Nanobody variants against a Flavobacterium META domain protein

The target was a META domain protein from Flavobacterium: MKKMNLLVVFIVLTLTACNATKNTTNSSNSLQGDWVLTYISGPRIAFEGLYPNEKPTIKFDVASKKVFGKNSCNNYSGMLNIDGNKISFKESKMAVTMMACPGNGESVYMDMLEKVDSYAVSEDGKELIMTGNGVRLLRFEKK

The starting nanobody, numbered sequentially along its chain like the target: DVQLQASGGGSVQAGGSLRLSCVASQNLSVGVELGWYRQVPGSQRERVALIFAEFTNYAGSVEGRFTISRDNAKNSIYLQMNNLKPEDSAVYYCRAYDGRPYWGQGTQVTVSS

Predicted structure:
């Protein structure tokens, strides 16, 4: 009886080729994470005068298609609408808290988001710009 | 497919200046990251300067001496190199990045002591 060819012993573990090595970020995944505003187009007041205390922030959760942040004063959240390098906040159904806040920094930020139609992230993942009609409207730095 | 043409290399004595130019075959959107890299024989290509949406970044060895700029009307980027040193001698390459890299051909810079 038998001739064993039970050398099956190690075939089993080749499946641990375990995709642990995949995981490089594609373009939409480069948007993922927390960002702090460093530039906004429009007002003649210097950035530091517009945001002397807290700077606007934006957080993307690409997998859940959600966006969150602080508009300098109030918290906001909504749906994330992206397609390739295109992004829109017009139909995000933003929920915003209702603290009374001095100045116009929050409305300037929220209004500018409404004008955005595309984004780009630097190769090192540290800079994010948002554009509208080919014009840079916002710039963020990764936290 | 973006094509890049670099020029402006040459020979100069230490302390001198050169200006490199790189012309793109098509308009580059504001979202394109542009840069200059250099390579000496036997070494890896190293980053010298980047520009992305007016944000610039420089290698420590060139900071304060080199300035990157872009001219969108001419589809061009530049590297102004001042106070050149012998260790700046290399082949210089321009690069565009829009989610994938595009390289220009090199231009030789030689700085003699």
């Amino acid at each position: 009886m038998k001739k064993m060819n039970l050398l099956v012993v190690f075939i089993v573990l080749t499946l641990t080729a375990c995709n642990a090595t995949k995981n490089t970020t594609n373009s939409s995944n480069s948007l993922q994470g927390d960002w702090v505003l460093t530039y906004i187009s429009g007002p003649r007041i210097a950035f530091e005068g517009l945001y002397p205390n807290e700077k606007p922030t934006i957080k993307f959760d690409v997998a859940s298609k959600k966006v969150f942040g602080k508009n300098s004063c109030n918290n906001y959240s909504g749906m994330l609408n992206i397609d390739g390098n295109k992004i829109s906040f017009k139909e995000s159904k933003m929920a915003v808290t209702m603290m009374a806040c001095p100045g116009n920094g929050e409305s300037v930020y929220m209004d500018m988001l409404e004008k955005v139609d595309s984004y780009a992230v630097s190769e090192d993942g540290k800079e994010l710009i948002m554009t509208g009609n080919g014009v840079r409207l916002l710039r963020f730095e990764k936290k | 497919d973006v094509q890049l043409q670099a020029s402006g290399g040459g020979s100069v004595q230490a302390g001198g200046s050169l200006r490199l130019s790189c012309v793109a075959s098509q308009n580059l959107s504001v979202g394109v990251e542009l840069g200059w890299y250099r390579q000496v024989p036997g070494s890896q290509r190293e980053r010298v300067a980047l520009i992305f949406a007016e944000f610039t970044n420089y290698a420590g060895s060139v900071e304060g001496r080199f300035t990157i700029s872009r001219d969108n009307a001419k589809n061009s980027i530049y590297l102004q190199m001042n106070n050149l040193k012998p260790e700046d001698s290399a082949v210089y390459y321009c690069r565009a990045y829009d989610g994938r890299p595009y390289w220009g051909q090199g231009t030789q810079v030689t700085v003699s002591s």

All structures and changes in binding were computed, and none was confirmed by measurement.

1. The binder's Phe52 to Val, in CDR2, reduced predicted binding. The phenyl ring had rested against the target's Ala120, Val121, Ser122, Glu127 and Ile129, whereas the variant could not be placed reliably. Valine was probably too short to cover this patch. The starting design remained the template, the best design so far and the basis of the next variant.

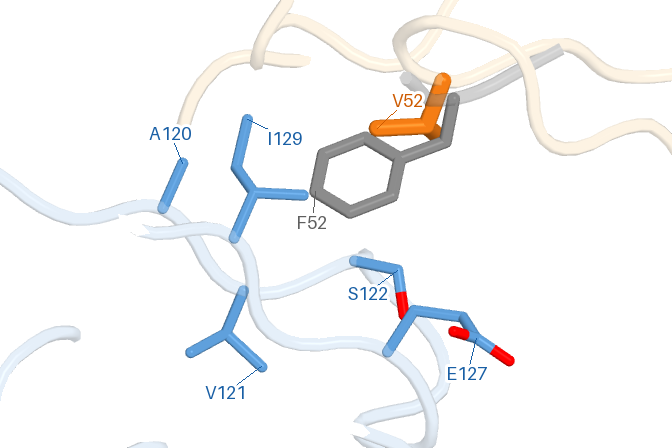
Phe52 to Val on the template's pose, with the old side chain gray, the new one orange and target residues Ala120, Val121, Ser122, Glu127 and Ile129 blue. Throughout, dashed lines are the polar contacts of just the one model drawn; a bond that most other predictions lack is treated as absent in the text.

2. With Ala53 to Val and Glu54 to Gly, both in CDR2, predicted affinity decreased. Ala53 had grazed the target's Ile129 and Arg136, and Glu54 had lain against Arg136 in a salt bridge. No dependable pose emerged. Glycine could supply neither that contact nor the charge, and valine may have crowded its neighbors, but the two effects were not separable.

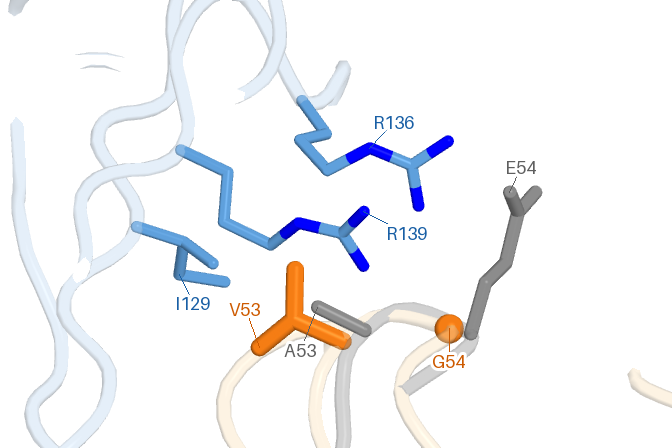
Ala53 to Val and Glu54 to Gly on the template's pose, near target Ile129, Arg136 and Arg139.

3. Phe52 to Leu gave a variant expected to be a weaker binder. Its position on the target was uncertain. Leucine is hydrophobic and larger than valine, which suggested that the patch around the target's Ala120 and Ile129 needed the broad, flat ring as well as nonpolar character.

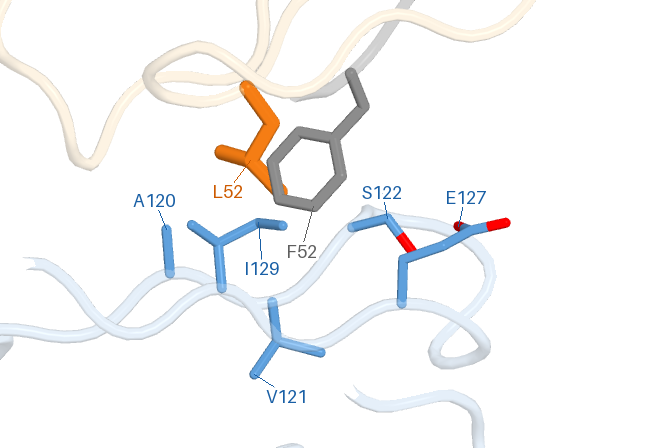
Phe52 to Leu, with target Ala120, Val121, Ser122, Glu127 and Ile129.

4. After Glu54 to Trp, predicted affinity was lower. The edit removed the carboxylate that paired with the target's Arg136, and the variant found no well-defined pose. Tryptophan can stack against arginine, but here its bulk apparently made a poor substitute.

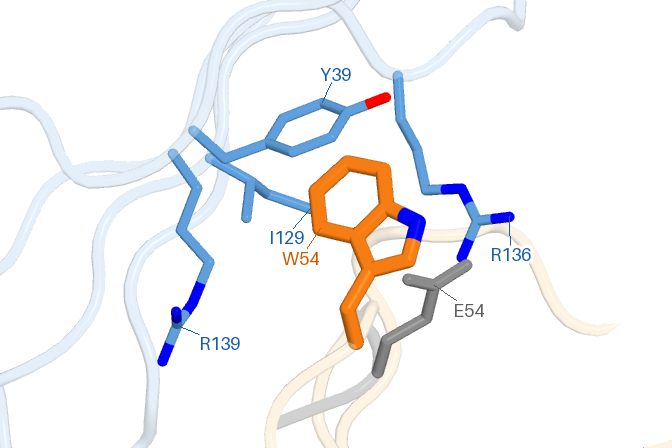
Glu54 to Trp, with target Tyr39, Ile129, Arg136 and Arg139.

5. Asn57 to Lys, in CDR2, improved predicted binding. Asparagine had made no lasting contact, while lysine formed a salt bridge with the target's Asp124. A longer, positively charged side chain plausibly suited this acidic loop, which also carries Glu123. The variant became the template.

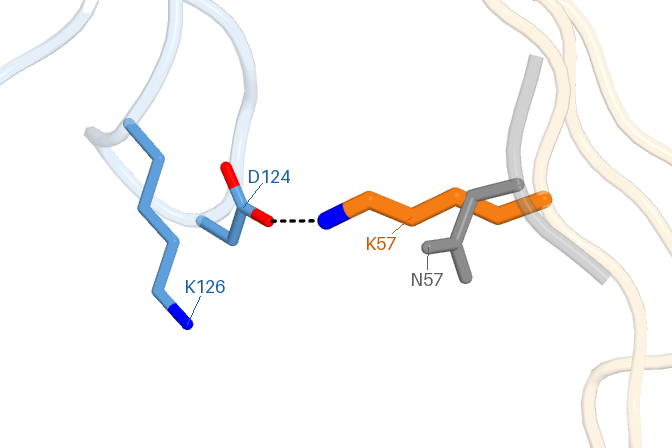
Asn57 to Lys, with target Asp124 and Lys126.

6. Phe52 to Tyr with Phe55 to Tyr, both in CDR2, was far inferior by the score. In the template, Phe52 covered its usual patch and Phe55 leaned on the target's Arg139; the variant had no trustworthy pose. Each edit added only a hydroxyl, which can be costly if buried without a hydrogen-bond partner, but either site could have been responsible.

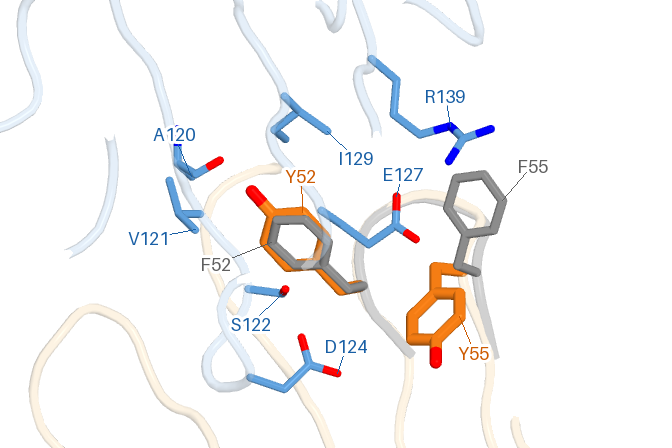
Phe52 to Tyr and Phe55 to Tyr on the template's pose, near target Ala120, Val121, Ser122, Asp124, Glu127, Ile129 and Arg139.

7. Tyr97 to Asn, in CDR3, sharply decreased predicted affinity. The tyrosine had lain against the target's Glu123, which also formed a salt bridge with the binder's Arg95. With asparagine, the complex could not be modelled with confidence. The small amide presumably could not replace the surface that the ring offered to this loop.

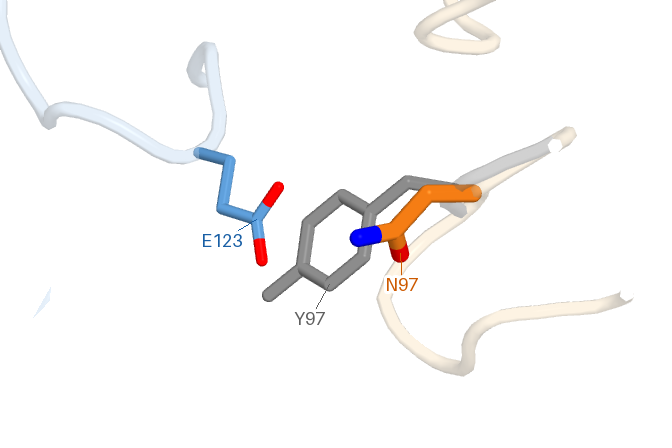
Tyr97 to Asn on the template's pose, beside target Glu123.

8. Gly31 to Pro in CDR1, combined with Ala53 to Leu, greatly reduced predicted binding. Both original residues had only brushed the target, Gly31 at Ala120 and Ile129, and Ala53 at Ile129 and Arg136. The variant's placement was unresolved. Proline restricts the backbone and leucine needs more room, so either might have disturbed a close fit.

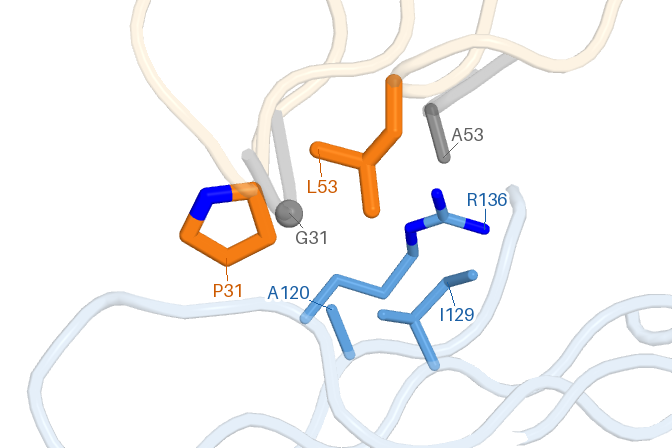
Gly31 to Pro and Ala53 to Leu, with target Ala120, Ile129 and Arg136.

9. Phe55 to Trp, together with Pro101 to Gly in CDR3, increased predicted affinity. Where phenylalanine had reached only the target's Arg139, tryptophan also met Tyr39 and Arg136. The binder's Glu33, in CDR1, gained contact with Ser122, though it also approached the like-charged Glu127. Position 101 had no persistent target contact before or after. The wider aromatic surface was a plausible cause, but an indirect effect of glycine on the loop could not be excluded. Both edits entered the template.

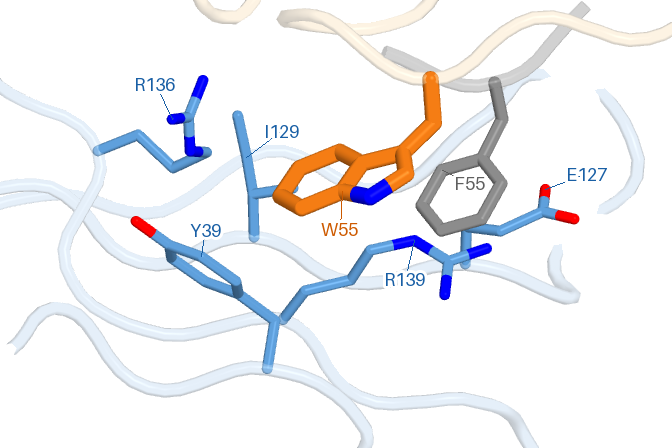
Phe55 to Trp, with target Tyr39, Glu127, Ile129, Arg136 and Arg139.

10. The variant with Glu54 to Tyr and Trp55 to Glu was expected to be a much stronger binder. Tyr54 stayed against the target's Arg136, and the salt bridge to that arginine passed from position 54 to Glu55. Glu55 gave up the contact with Tyr39 but kept that with Arg139, while the binder's Ala53 settled onto Ile129. Arg136 thus had both an aromatic neighbor and an opposite charge, a pairing that suits the flat, positive guanidinium group and may explain the gain. Both edits were carried forward in the new template.

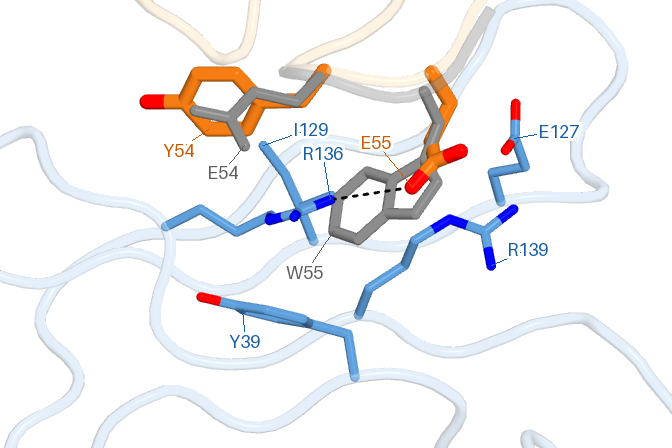
Glu54 to Tyr and Trp55 to Glu, with target Tyr39, Glu127, Ile129, Arg136 and Arg139.

11. Phe52 to Leu, made on this template, left predicted affinity much lower. Leucine retained the target's Ala120, Ser122 and Ile129 but lost Val121 and Glu127, and the binder shifted. Its Tyr54 left Arg136 for Thr131, Gly134 and Val135. Its Glu33 moved away from Glu127 but lost a hydrogen bond to the backbone of Glu123. The phenyl ring therefore appeared to help hold the other contacts in register.

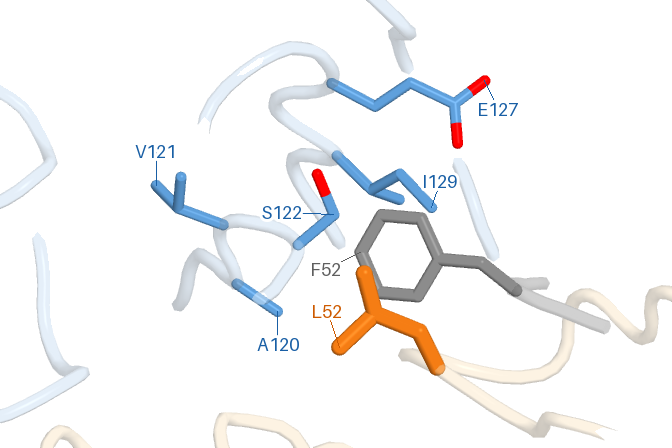
Phe52 to Leu, with target Ala120, Val121, Ser122, Glu127 and Ile129.

12. Predicted binding was strongly reduced by Gly31 to Phe with Glu55 to Trp. Phe31 made no stable contact where glycine had skimmed the target's Ala120 and Ile129. Trp55 touched Arg139 but could not keep the salt bridge to Arg136. In the altered pose, the binder's Lys57 lost Asp124 and came near the like-charged Arg139. The poorer charge pairing probably mattered, although the share of each edit was unclear.

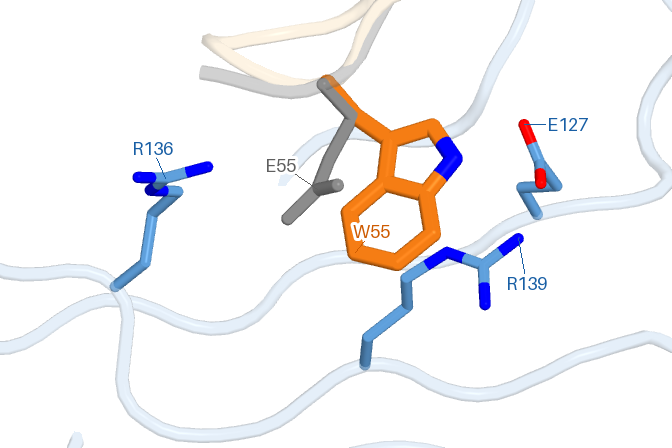
Glu55 to Trp, with the template laid onto the variant's pose, near target Glu127, Arg136 and Arg139.

13. Phe52 to Leu plus Glu55 to Trp proved far inferior by the score. The edits removed both the ring over the target's Ala120 and Ile129 and the charge paired with Arg136, and no reliable pose was obtained. Since Leu52 alone had already brought a large predicted loss, this variant revealed little about Trp55.

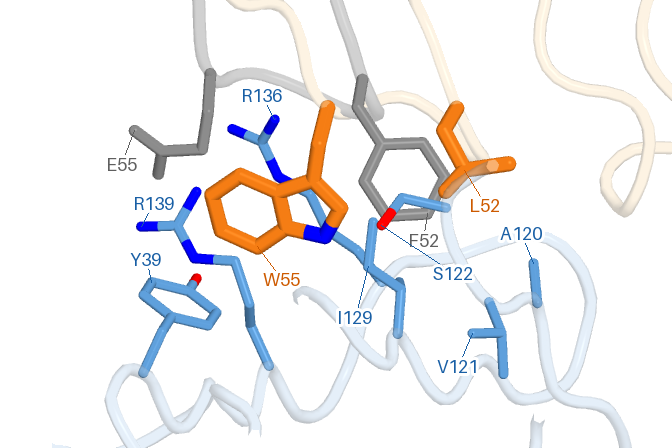
Phe52 to Leu and Glu55 to Trp, with target Tyr39, Ala120, Val121, Ser122, Ile129, Arg136 and Arg139.

14. Tyr54 to Trp caused a large decrease in predicted affinity. Tryptophan still lay against the target's Arg136, but the pose moved. The binder's Ala53 gained a backbone hydrogen bond to Arg136, and Glu55 gained a salt bridge to Arg139 while nearing the like-charged Glu127. Lys57 lost its bridge to Asp124. As in variant 4, the larger ring seemed ill suited to position 54, here perhaps because it displaced the binder.

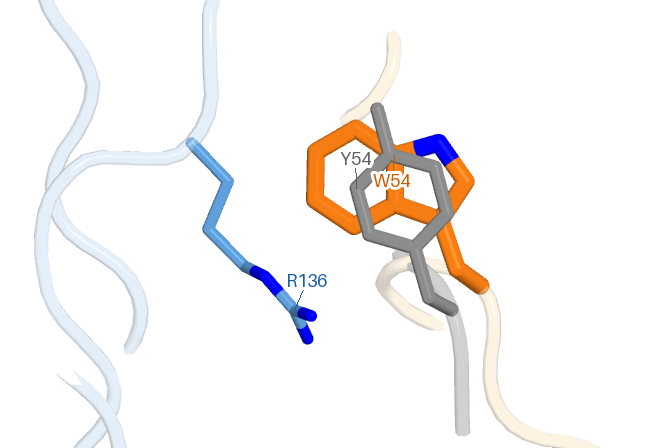
Tyr54 to Trp, beside target Arg136.

15. With Glu55 to Trp alone, predicted binding was reduced. Tryptophan spread over the target's Tyr39, Ile129, Arg136 and Arg139, and the binder's Ala53 gained a backbone hydrogen bond to Arg136. However, the salt bridges from Glu55 to Arg136 and from Lys57 to Asp124 both disappeared. With tyrosine at 54, charge pairing at 55 appeared to be worth more than broader contact.

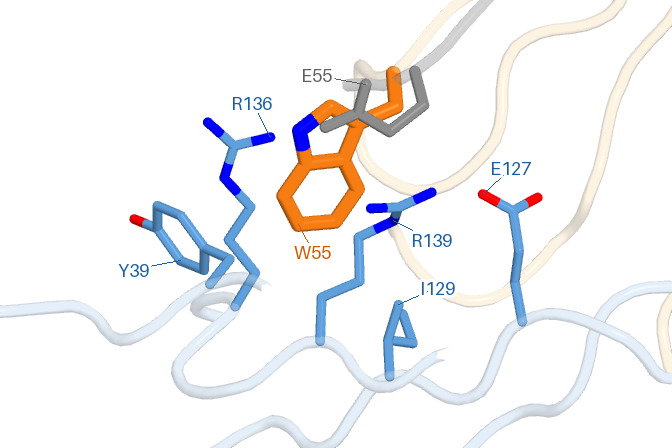
Glu55 to Trp, with target Tyr39, Glu127, Ile129, Arg136 and Arg139.

Variant 10 was the best overall, with a confidently modelled interface and far higher predicted affinity than the starting design. It carried Glu54 to Tyr, Phe55 to Glu, Asn57 to Lys and Pro101 to Gly.

Its sequence was: DVQLQASGGGSVQAGGSLRLSCVASQNLSVGVELGWYRQVPGSQRERVALIFAYETKYAGSVEGRFTISRDNAKNSIYLQMNNLKPEDSAVYYCRAYDGRGYWGQGTQVTVSS

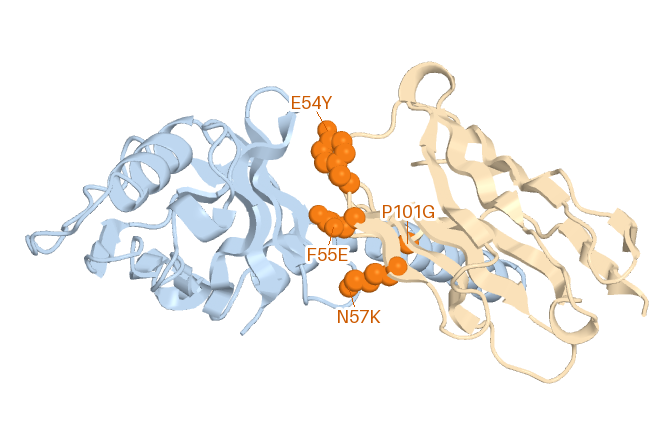
The final complex, with the target pale blue, the binder pale orange and side chains that differ from the start shown as orange spheres.

The predictions favored a binder with phenylalanine at 52, covering the target's Ala120, Val121, Ser122, Glu127 and Ile129, and a small alanine at 53 against Ile129. The target's basic patch was best served by tyrosine at 54 on Arg136 and glutamate at 55, bridging to Arg136 and touching Arg139. Its acidic residues favored positive partners: Lys57 paired with Asp124 and Glu127 in the final model, and Arg95 with Glu123. The ring of Tyr97 was favored against Ser122 and Glu123. The binder's Glu33 also met that loop, despite nearby like charges, and its Arg100 touched the target's Asn23, but neither these two nor Arg95 was varied. The value of Gly101 was never isolated.

The predictions argued against valine or leucine at 52, tryptophan at 54, asparagine at 97 and, once Tyr54 was present, exchanging Glu55 for tryptophan. Larger residues at 31 and 53, glycine at 54 and tyrosine at 52 and 55 fared poorly only in paired edits, so the case against them was less certain. Added contacts were not favored when they came at the cost of the salt bridge between the binder's Lys57 and the target's Asp124.